Side-chain swaps in a minibinder against a BLUF domain-containing protein

A tryptophan in a loop, just ahead of a β-strand, marks the binding site on the target, a BLUF domain-containing protein from Caulobacterales. The binder is a 74-residue minibinder. All structures and binding effects described here are computed, and none has been measured.

Target sequence: MTDPLARRGLYRLIYASRAADPAAIDETLRAVVASSIQNNRIDDITGFLAAGEGRFLQVLEGPGQTVAQAYERIGADPRHDEIVLIADGPAERRLFSDWNMGQRRLAAEDASALSEVGLEHFTPAGLDEERAIRLLSLLGARHLR

Starting binder: NFDMKKVEKTVDLYLERIGAEPIAVFIVEKDGDLVVMTKQENSAIKFVFDKDSELLSFFYGMDPEAYDEFVEEN

Predicted structure:
């Protein structure tokens, strides 16, 4: 019997992964978006997905069991591998809630955001939670105006 | 300077995949990027294309008022 308080309330989950086919990254991103739109609207999940140099970094925020179920689907998705869980825990508030899901393909101007979290290249698997949130926040802020 | 046929093709592919039916579209060049924003009955979607007309950023499930605010500010 599971703890009745297990995964209740708002959770934040952050993971990094490697694209299975980096040459088809645009097609992969379109397919991920379509799946995310359908599931996230129904599941009350919000977040942000950064893609670059054949790698992904994503944050999901929402009801704890719903986020866990989304991560199971992500783990089963053959379009990426080498999945590293950076964070999974309770959150007091959403940080990525102006949309259901945003995504960004990293570009040269993002080098300053990578540098702020100690990265020369987009290698998110080594980030801790604080630096992953920082990077995703900096990348998400580029859409605001 | 933007390849508008390429931009439209990308937007149409995304809208088709997600089943979105736009009722309004706003296009503006901002800081060297091309921004295409669509409004649906219950949502807004923002696409940002780089100088090579490649999709740089995509944001879906925004409130439809975000479209109106963006048009007002740009």
């Amino acid at each position: 019997m599971t703890d009745p308080l297990a995964r209740r309330g708002l959770y934040r989950l952050i993971y990094a992964s490697r694209a299975a086919d980096p040459a088809a990254i645009d097609e992969t991103l379109r397919a991920v978006v379509a799946s995310s739109i359908q599931n996230n609207r129904i599941d009350d999940i919000t977040g942000f997905l950064a893609a670059g140099e054949g790698r992904f970094l994503q944050v999901l925020e929402g009801p704890g069991q719903t986020v866990a179920q989304a991560y199971e689907r992500i783990g089963a998705d053959p379009r990426h591998d080498e999945i590293v869980l950076i964070a999974d825990g309770p959150a007091e508030r959403r940080l990525f809630s102006d949309w259901n899901m945003g995504q960004r393909r990293l570009a040269a101007e993002d080098a300053s955001a990578l540098s702020e979290v100690g990265l020369e290249h987009f290698t998110p698997a080594g980030l801790d939670e604080e630096r992953a949130i920082r990077l995703l926040s900096l990348l998400g802020a580029r859409h605001l105006r | 300077n933007f390849d508008m046929k390429k931009v439209e093709k990308t937007v149409d592919l995304y809208l088709e995949r997600i089943g979105a039916e736009p009722i309004a579209v706003f296009i503006v060049e901002k800081d060297g990027d091309l921004v295409v924003m669509t409004k649906q009955e219950n949502s807004a979607i923002k696409f940002v294309f780089d100088k090579d007309s490649e999709l740089l950023s995509f944001f879906y499930g925004m409130d439809p008022e975000a479209y109106d605010e963006f048009v007002e500010e740009n």

That tryptophan is the target's Trp99. At the start, binder strand 4 (Leu56 to Tyr60) pairs through its backbone with the target segment from Asn100 to Arg105, while binder helix 1 lies against the target's Arg30, Val33 and Ile37. Each mutant is made from the running best, initially the starting binder, and compared with it.

1. D50G with E54L likely makes a far looser binder. Both positions lie in a binder loop, where Asp50 forms a salt bridge with target Arg105 and Glu54 sits near the like-charged target Asp26. The mutant cannot be placed reliably on the target. Loss of the salt bridge or added flexibility from glycine may contribute, but the swaps are not separated. Neither is kept.

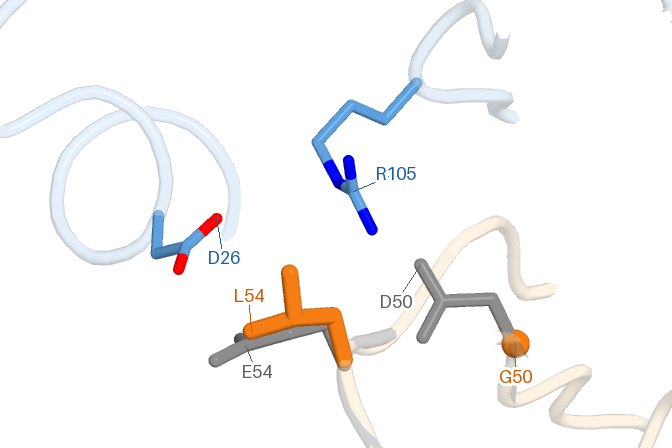
D50G and E54L laid onto the earlier design's pose, with old side chains in gray, new ones in orange, and target Asp26 and Arg105 in blue. The close-ups each come from a single predicted structure, whose polar contacts are dashed; the text follows the consensus of the predictions, so the two can differ.

2. Mutant K46L is predicted to be affinity-enhancing. In binder strand 3, Lys46 hydrogen-bonds to the backbone of target His143, whereas leucine only grazes that residue. The contacts do not explain the gain, although a nonpolar side chain may be cheaper to shield from water here. K46L enters the running best.

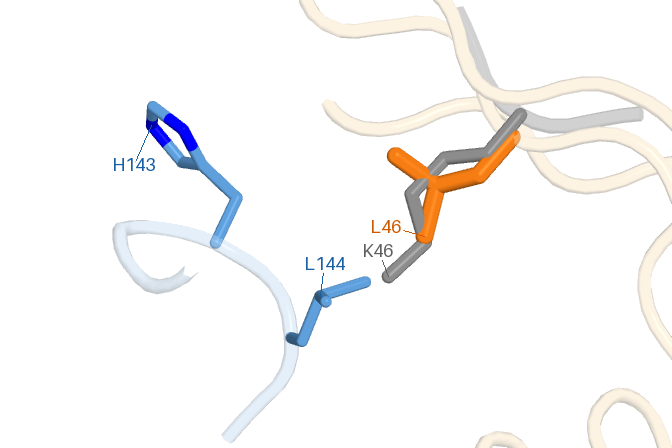
K46L beside target His143 and Leu144.

3. When introduced together, E54D and S57Q have essentially no predicted effect on binding. Binder residue 54 leaves the vicinity of target Asp26 and brushes target Arg105. In strand 4, Gln57 keeps serine's hydrogen bond to target Arg104 and adds others to the target's His143 and Leu139 backbone. The extra bonds bring no net gain in this pairing, and the running best stands.

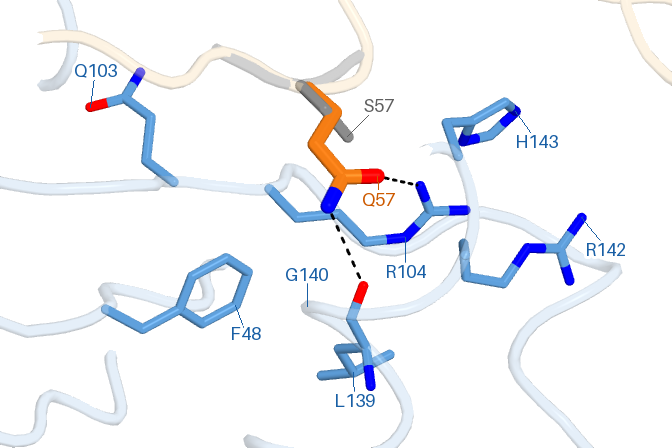
S57Q among target residues including Arg104, Leu139 and His143.

4. For I18L with I45N, the computed binding verdict is an improvement. Residue 18, in binder helix 1, rests against target Ile37 before and after, and residue 45, in strand 3, has no lasting target contact in either form. Elsewhere, binder Asp33 and Val35 now meet target His143, and binder Leu46 meets target Leu144. The benefit may therefore be indirect and cannot be assigned to either swap. Both are carried forward.

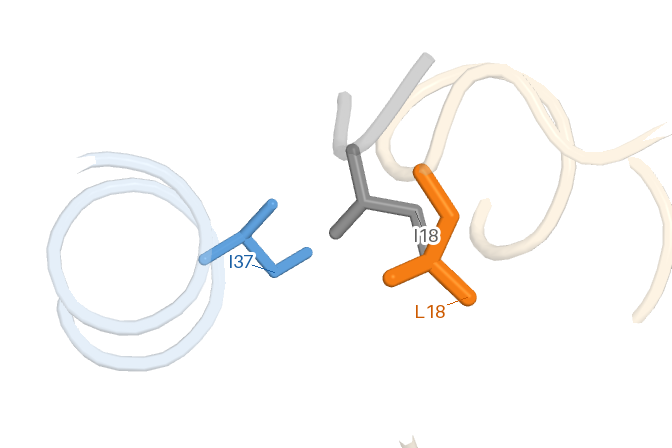
I18L next to target Ile37.

5. Y14A, L56F and Y60R together likely make the binder much looser than the running best. Beforehand, binder Tyr14 touches target Val33, binder Leu56 lies along target Arg104, Arg105 and Ala107, and binder Tyr60 nestles among target Ser36, Ile37, Asn100 and Met101. No dependable bound arrangement emerges afterwards. Removing both tyrosine rings plausibly strips away useful packing, though any of the swaps could be responsible. All are dropped.

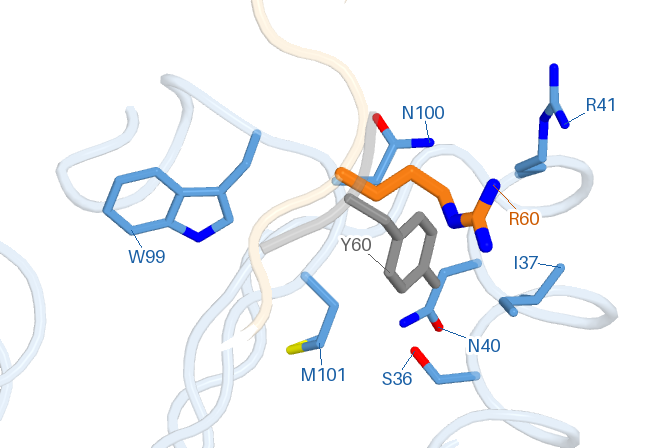
Y60R laid onto the earlier design's pose, near target Ser36, Ile37, Arg41 and Asn100.

6. Mutant S57K is modelled as strongly affinity-lowering. Binder Ser57 hydrogen-bonds to target Arg104. Lysine still lies against that arginine and bonds to the backbone of target Arg142, but it replaces the original bond with a close approach of positive charges. Repulsion is the likely cause, especially as neutral glutamine is tolerated in mutant 3. The swap is not kept.

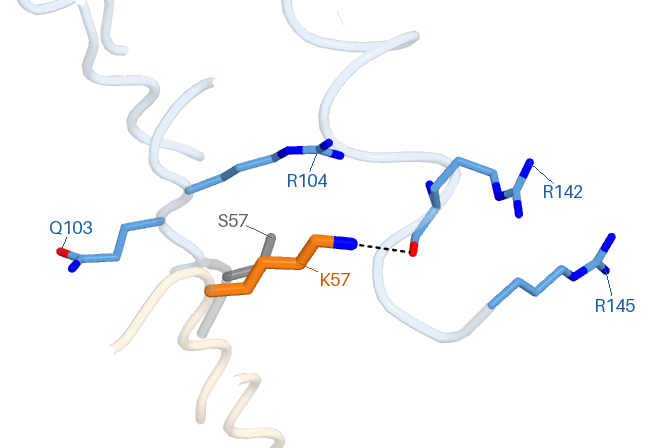
S57K with target Gln103, Arg104, Arg142 and Arg145.

7. Introduced together, S57E, M62K and A66I are predicted to improve binding. Binder Glu57 forms a salt bridge with target Arg104 where serine offers a hydrogen bond. In the binder loop after strand 4, Met62 touches target Trp99, whereas Lys62 contacts target Asp43 and Asn100, with backbone-mediated hydrogen bonds to each. Ile66, in binder helix 2, reaches target Trp99, which alanine does not steadily contact. The binder also shifts: its Tyr14 gains a hydrogen bond to target Gln103, and its Arg17 a salt bridge to target Glu27. Charge pairing and nonpolar cover for the tryptophan may both help, but their shares are unknown. All three swaps join the running best.

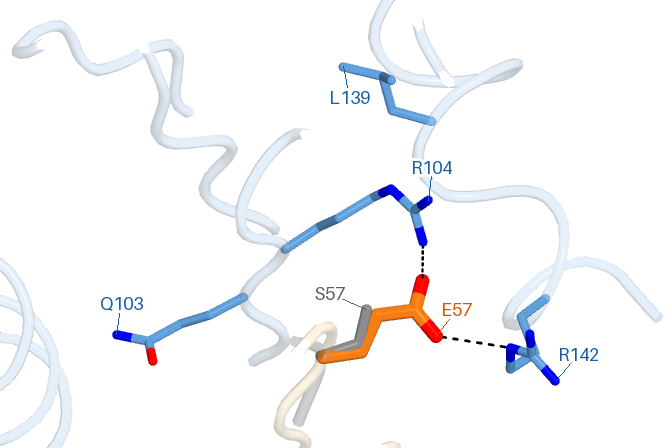
S57E with target Gln103, Arg104, Leu139 and Arg142.

8. The computed verdict on V48W is that binding worsens. Val48, in binder strand 3, makes no persistent target contact. Tryptophan reaches target His143, but binder Leu55 and Leu56 lose their packing against target Arg105 and Arg104, respectively. The bulky ring may unsettle the neighbouring interface by more than its new contact repays. Valine stays.

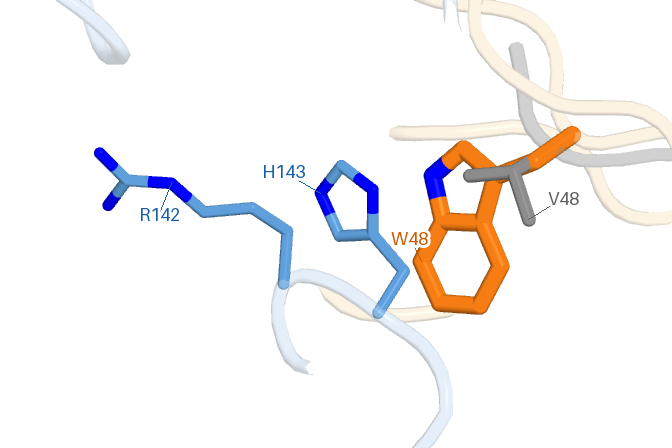
V48W beside target Arg142 and His143.

9. L56M likely leaves the binder neither tighter nor looser. Methionine preserves this strand 4 position's backbone hydrogen bond with target Arg105 but gives up leucine's side-chain contact with target Arg104. This suggests that the exact shape of the aliphatic side chain matters little while the strands stay paired. The running best keeps Leu56.

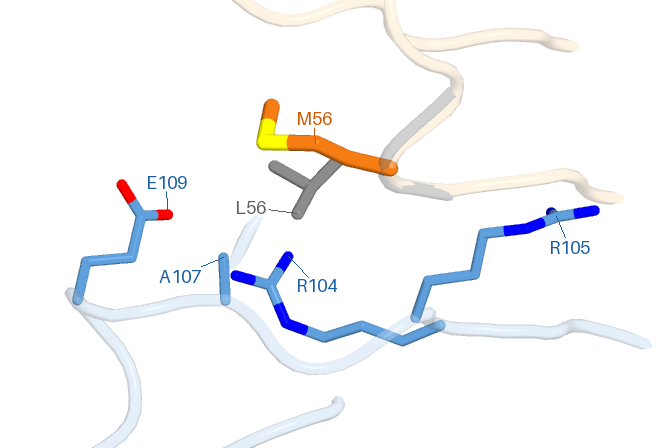
L56M with target Arg104, Arg105, Ala107 and Glu109.

10. The mutant carrying E57D and I66M is predicted to be affinity-preserving. Binder Asp57 retains the salt bridge with target Arg104 and also touches target His143, while binder Met66 covers target Trp99 as isoleucine does. Each swap conserves both chemical character and main partner, which probably accounts for the even result. Neither is adopted.

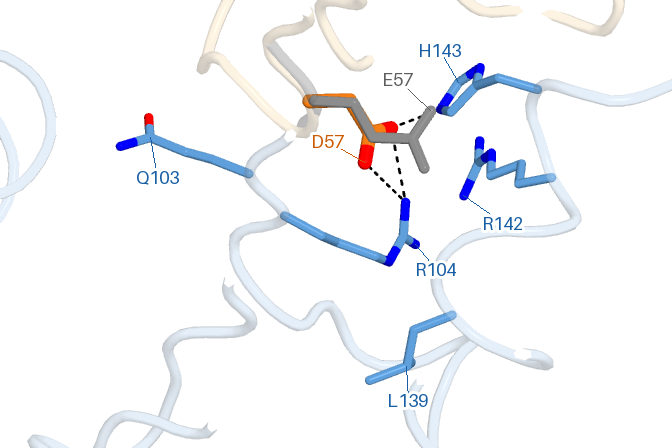
E57D among target residues including Arg104, Arg142 and His143.

11. When combined in this binder, L56M and F58L are expected to impair binding severely. Both strand 4 positions keep their backbone bonds to the target. However, binder Phe58 reaches target Val33, whereas the smaller leucine rests against target Gln103 instead. Binder Leu13 and Tyr14 also lose contact with target Arg30. Because L56M alone is neutral, F58L is the probable cause, perhaps through loss of a ring that fills the space beside the target helix. The pair is discarded.

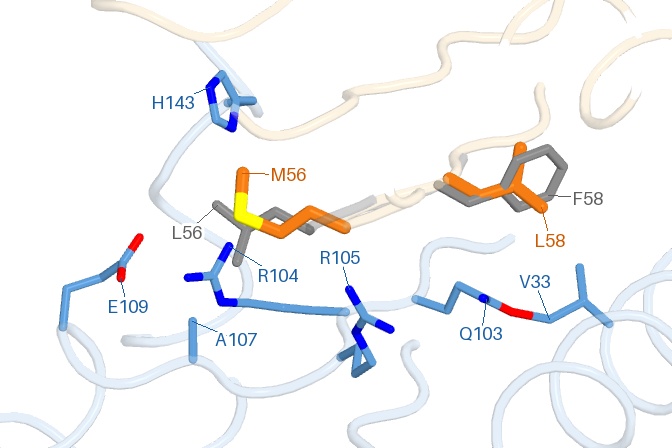
L56M and F58L with target residues including Val33, Gln103, Arg104 and Arg105.

12. For E57D alone, the modelled binding verdict is steady. The shorter acid still lies against target Arg104 and forms the same salt bridge. Binder Lys62 loses its contact with target Asp43 at no evident cost. Set beside S57K, this suggests that charge matters more than length at position 57. Glu57 remains in the running best.

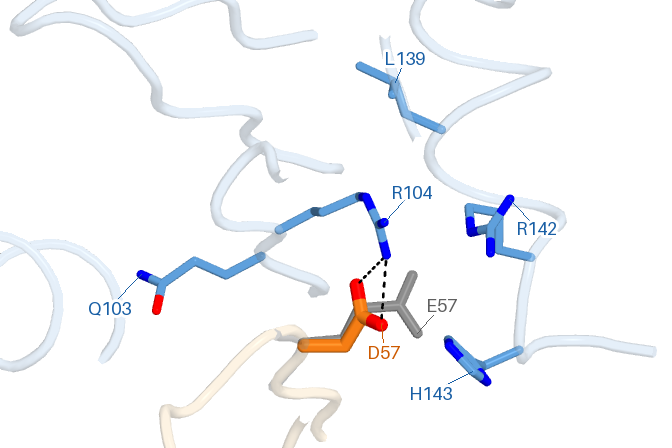
E57D with target Gln103, Arg104, Leu139, Arg142 and His143.

13. Y14Q likely yields a far looser binder than the running best. In binder helix 1, Tyr14 lies across target Arg30 and Val33 and hydrogen-bonds to target Gln103. Glutamine still touches Arg30 and bonds to its backbone, but loses the other partners, and binder Leu13 and Arg17 no longer rest on that arginine. A flexible amide apparently cannot replace a broad ring that links the target's helix and strand. Tyrosine is retained.

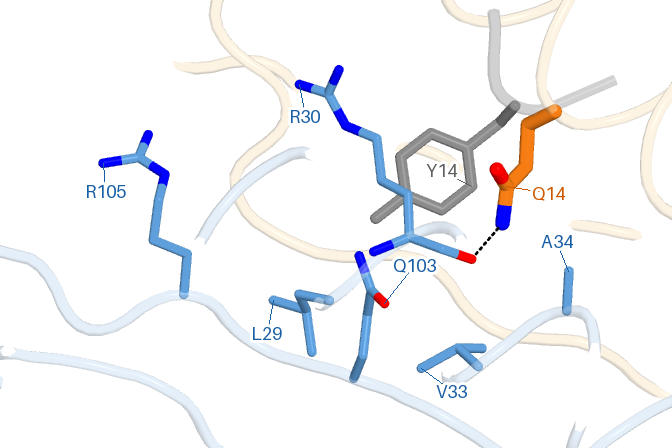
Y14Q among target residues including Arg30, Val33 and Gln103.

14. The mutant with L13F and Y60F is computed to be sharply affinity-lowering. Binder residue 13, in helix 1, contacts target Arg30 either way. Binder Phe60 keeps tyrosine's backbone pairing and its contacts with target Ile37 and Asn100, and adds target Arg41. These local contacts do not explain the loss. Elsewhere, binder Tyr14 loses its bond to target Gln103, and binder Arg17 its salt bridge to target Glu27. Extra bulk at position 13 may displace helix 1, but the missing hydroxyl at position 60 could also matter. Neither swap is kept.

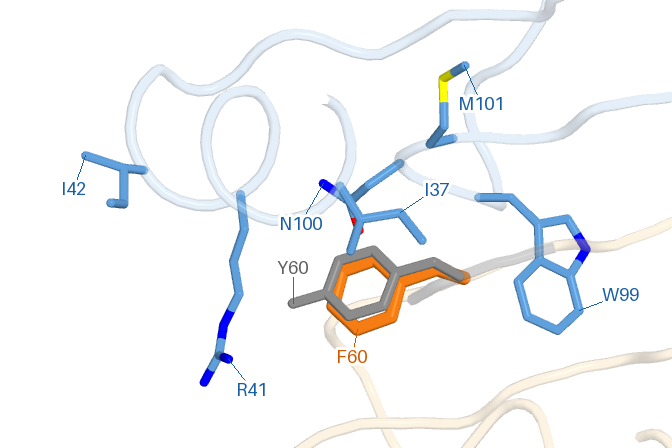
Y60F with target residues including Ile37, Arg41, Asn100 and Met101.

15. Introduced together, L13R, E57K and F58I are predicted to impair binding greatly. In the running best, these binder positions meet target Arg30, Arg104 and Val33, respectively; the mutant has no trustworthy placement. The swaps would bring positive charges toward both arginines and remove the ring at position 58. Those liabilities echo mutants 6 and 11, although none is isolated here. The running best is unchanged.

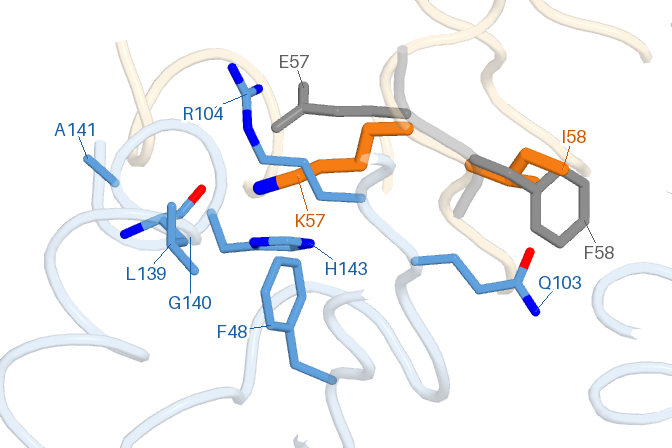
E57K and F58I laid onto the earlier design's pose, near target Phe48, Gln103, Arg104 and His143.

16. The computed verdict on V48D is that binding is much worse. Binder Val48 has no stable target contact to lose, and the mutant's position on the target is uncertain, so contacts offer no explanation. Aspartate is a poor strand former and is costly to bury, and it may destabilize the binder's sheet or the adjoining interface. The swap is rejected.

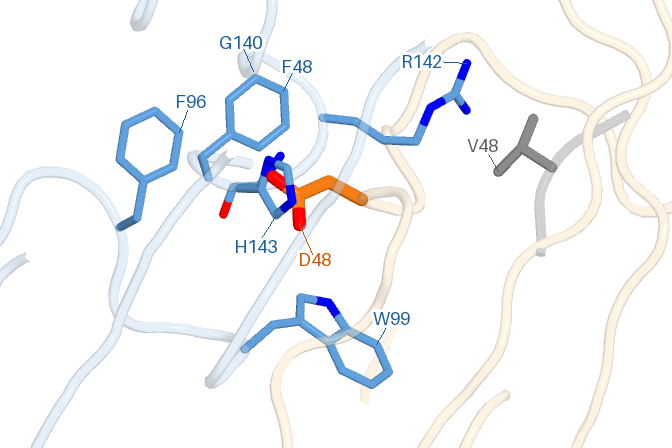
V48D laid onto the earlier design's pose, near target Phe48, Phe96, Trp99 and His143.

The overall best is mutant 7, which carries I18L, I45N, K46L, S57E, M62K and A66I. It is predicted to bind far better than the starting binder, and its interface is modelled with confidence.

Final binder: NFDMKKVEKTVDLYLERLGAEPIAVFIVEKDGDLVVMTKQENSANLFVFDKDSELLEFFYGKDPEIYDEFVEEN

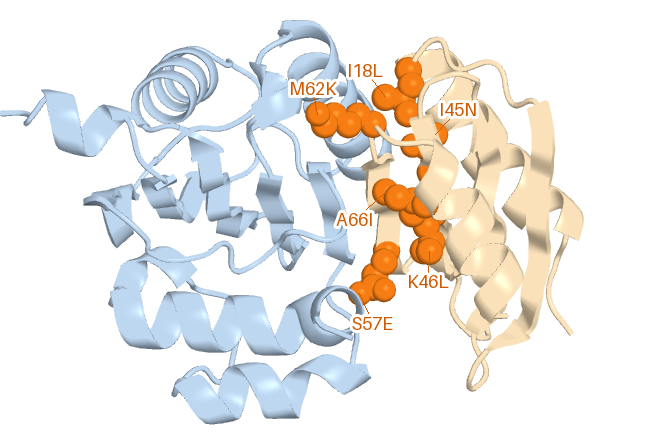
The whole final complex, with the target in pale blue, the binder in pale orange and side chains that differ from the start as orange spheres.

The predictions favor a binder whose residues 56 to 60 pair with the target strand and present aromatic side chains: Phe58 toward target Val33, Phe59 (never varied) toward target Phe48 and Trp99, and Tyr60 toward target Ile37. Binder position 57 suits either acid opposite target Arg104, and position 56 accepts leucine or methionine. On binder helix 1, tyrosine is favored at position 14, with Leu13 and Arg17 alongside target Arg30. Target Trp99 is also flanked by the binder's nonpolar Met37, Leu46 and either isoleucine or methionine at position 66.

The predictions disfavor a positive charge at binder position 57, loss of the ring at position 14 and probably at 58, and a bulky or acidic replacement for Val48. Changes at binder positions 13, 50 and 60 also warrant caution, although they fare poorly only in combinations that leave their individual effects unresolved.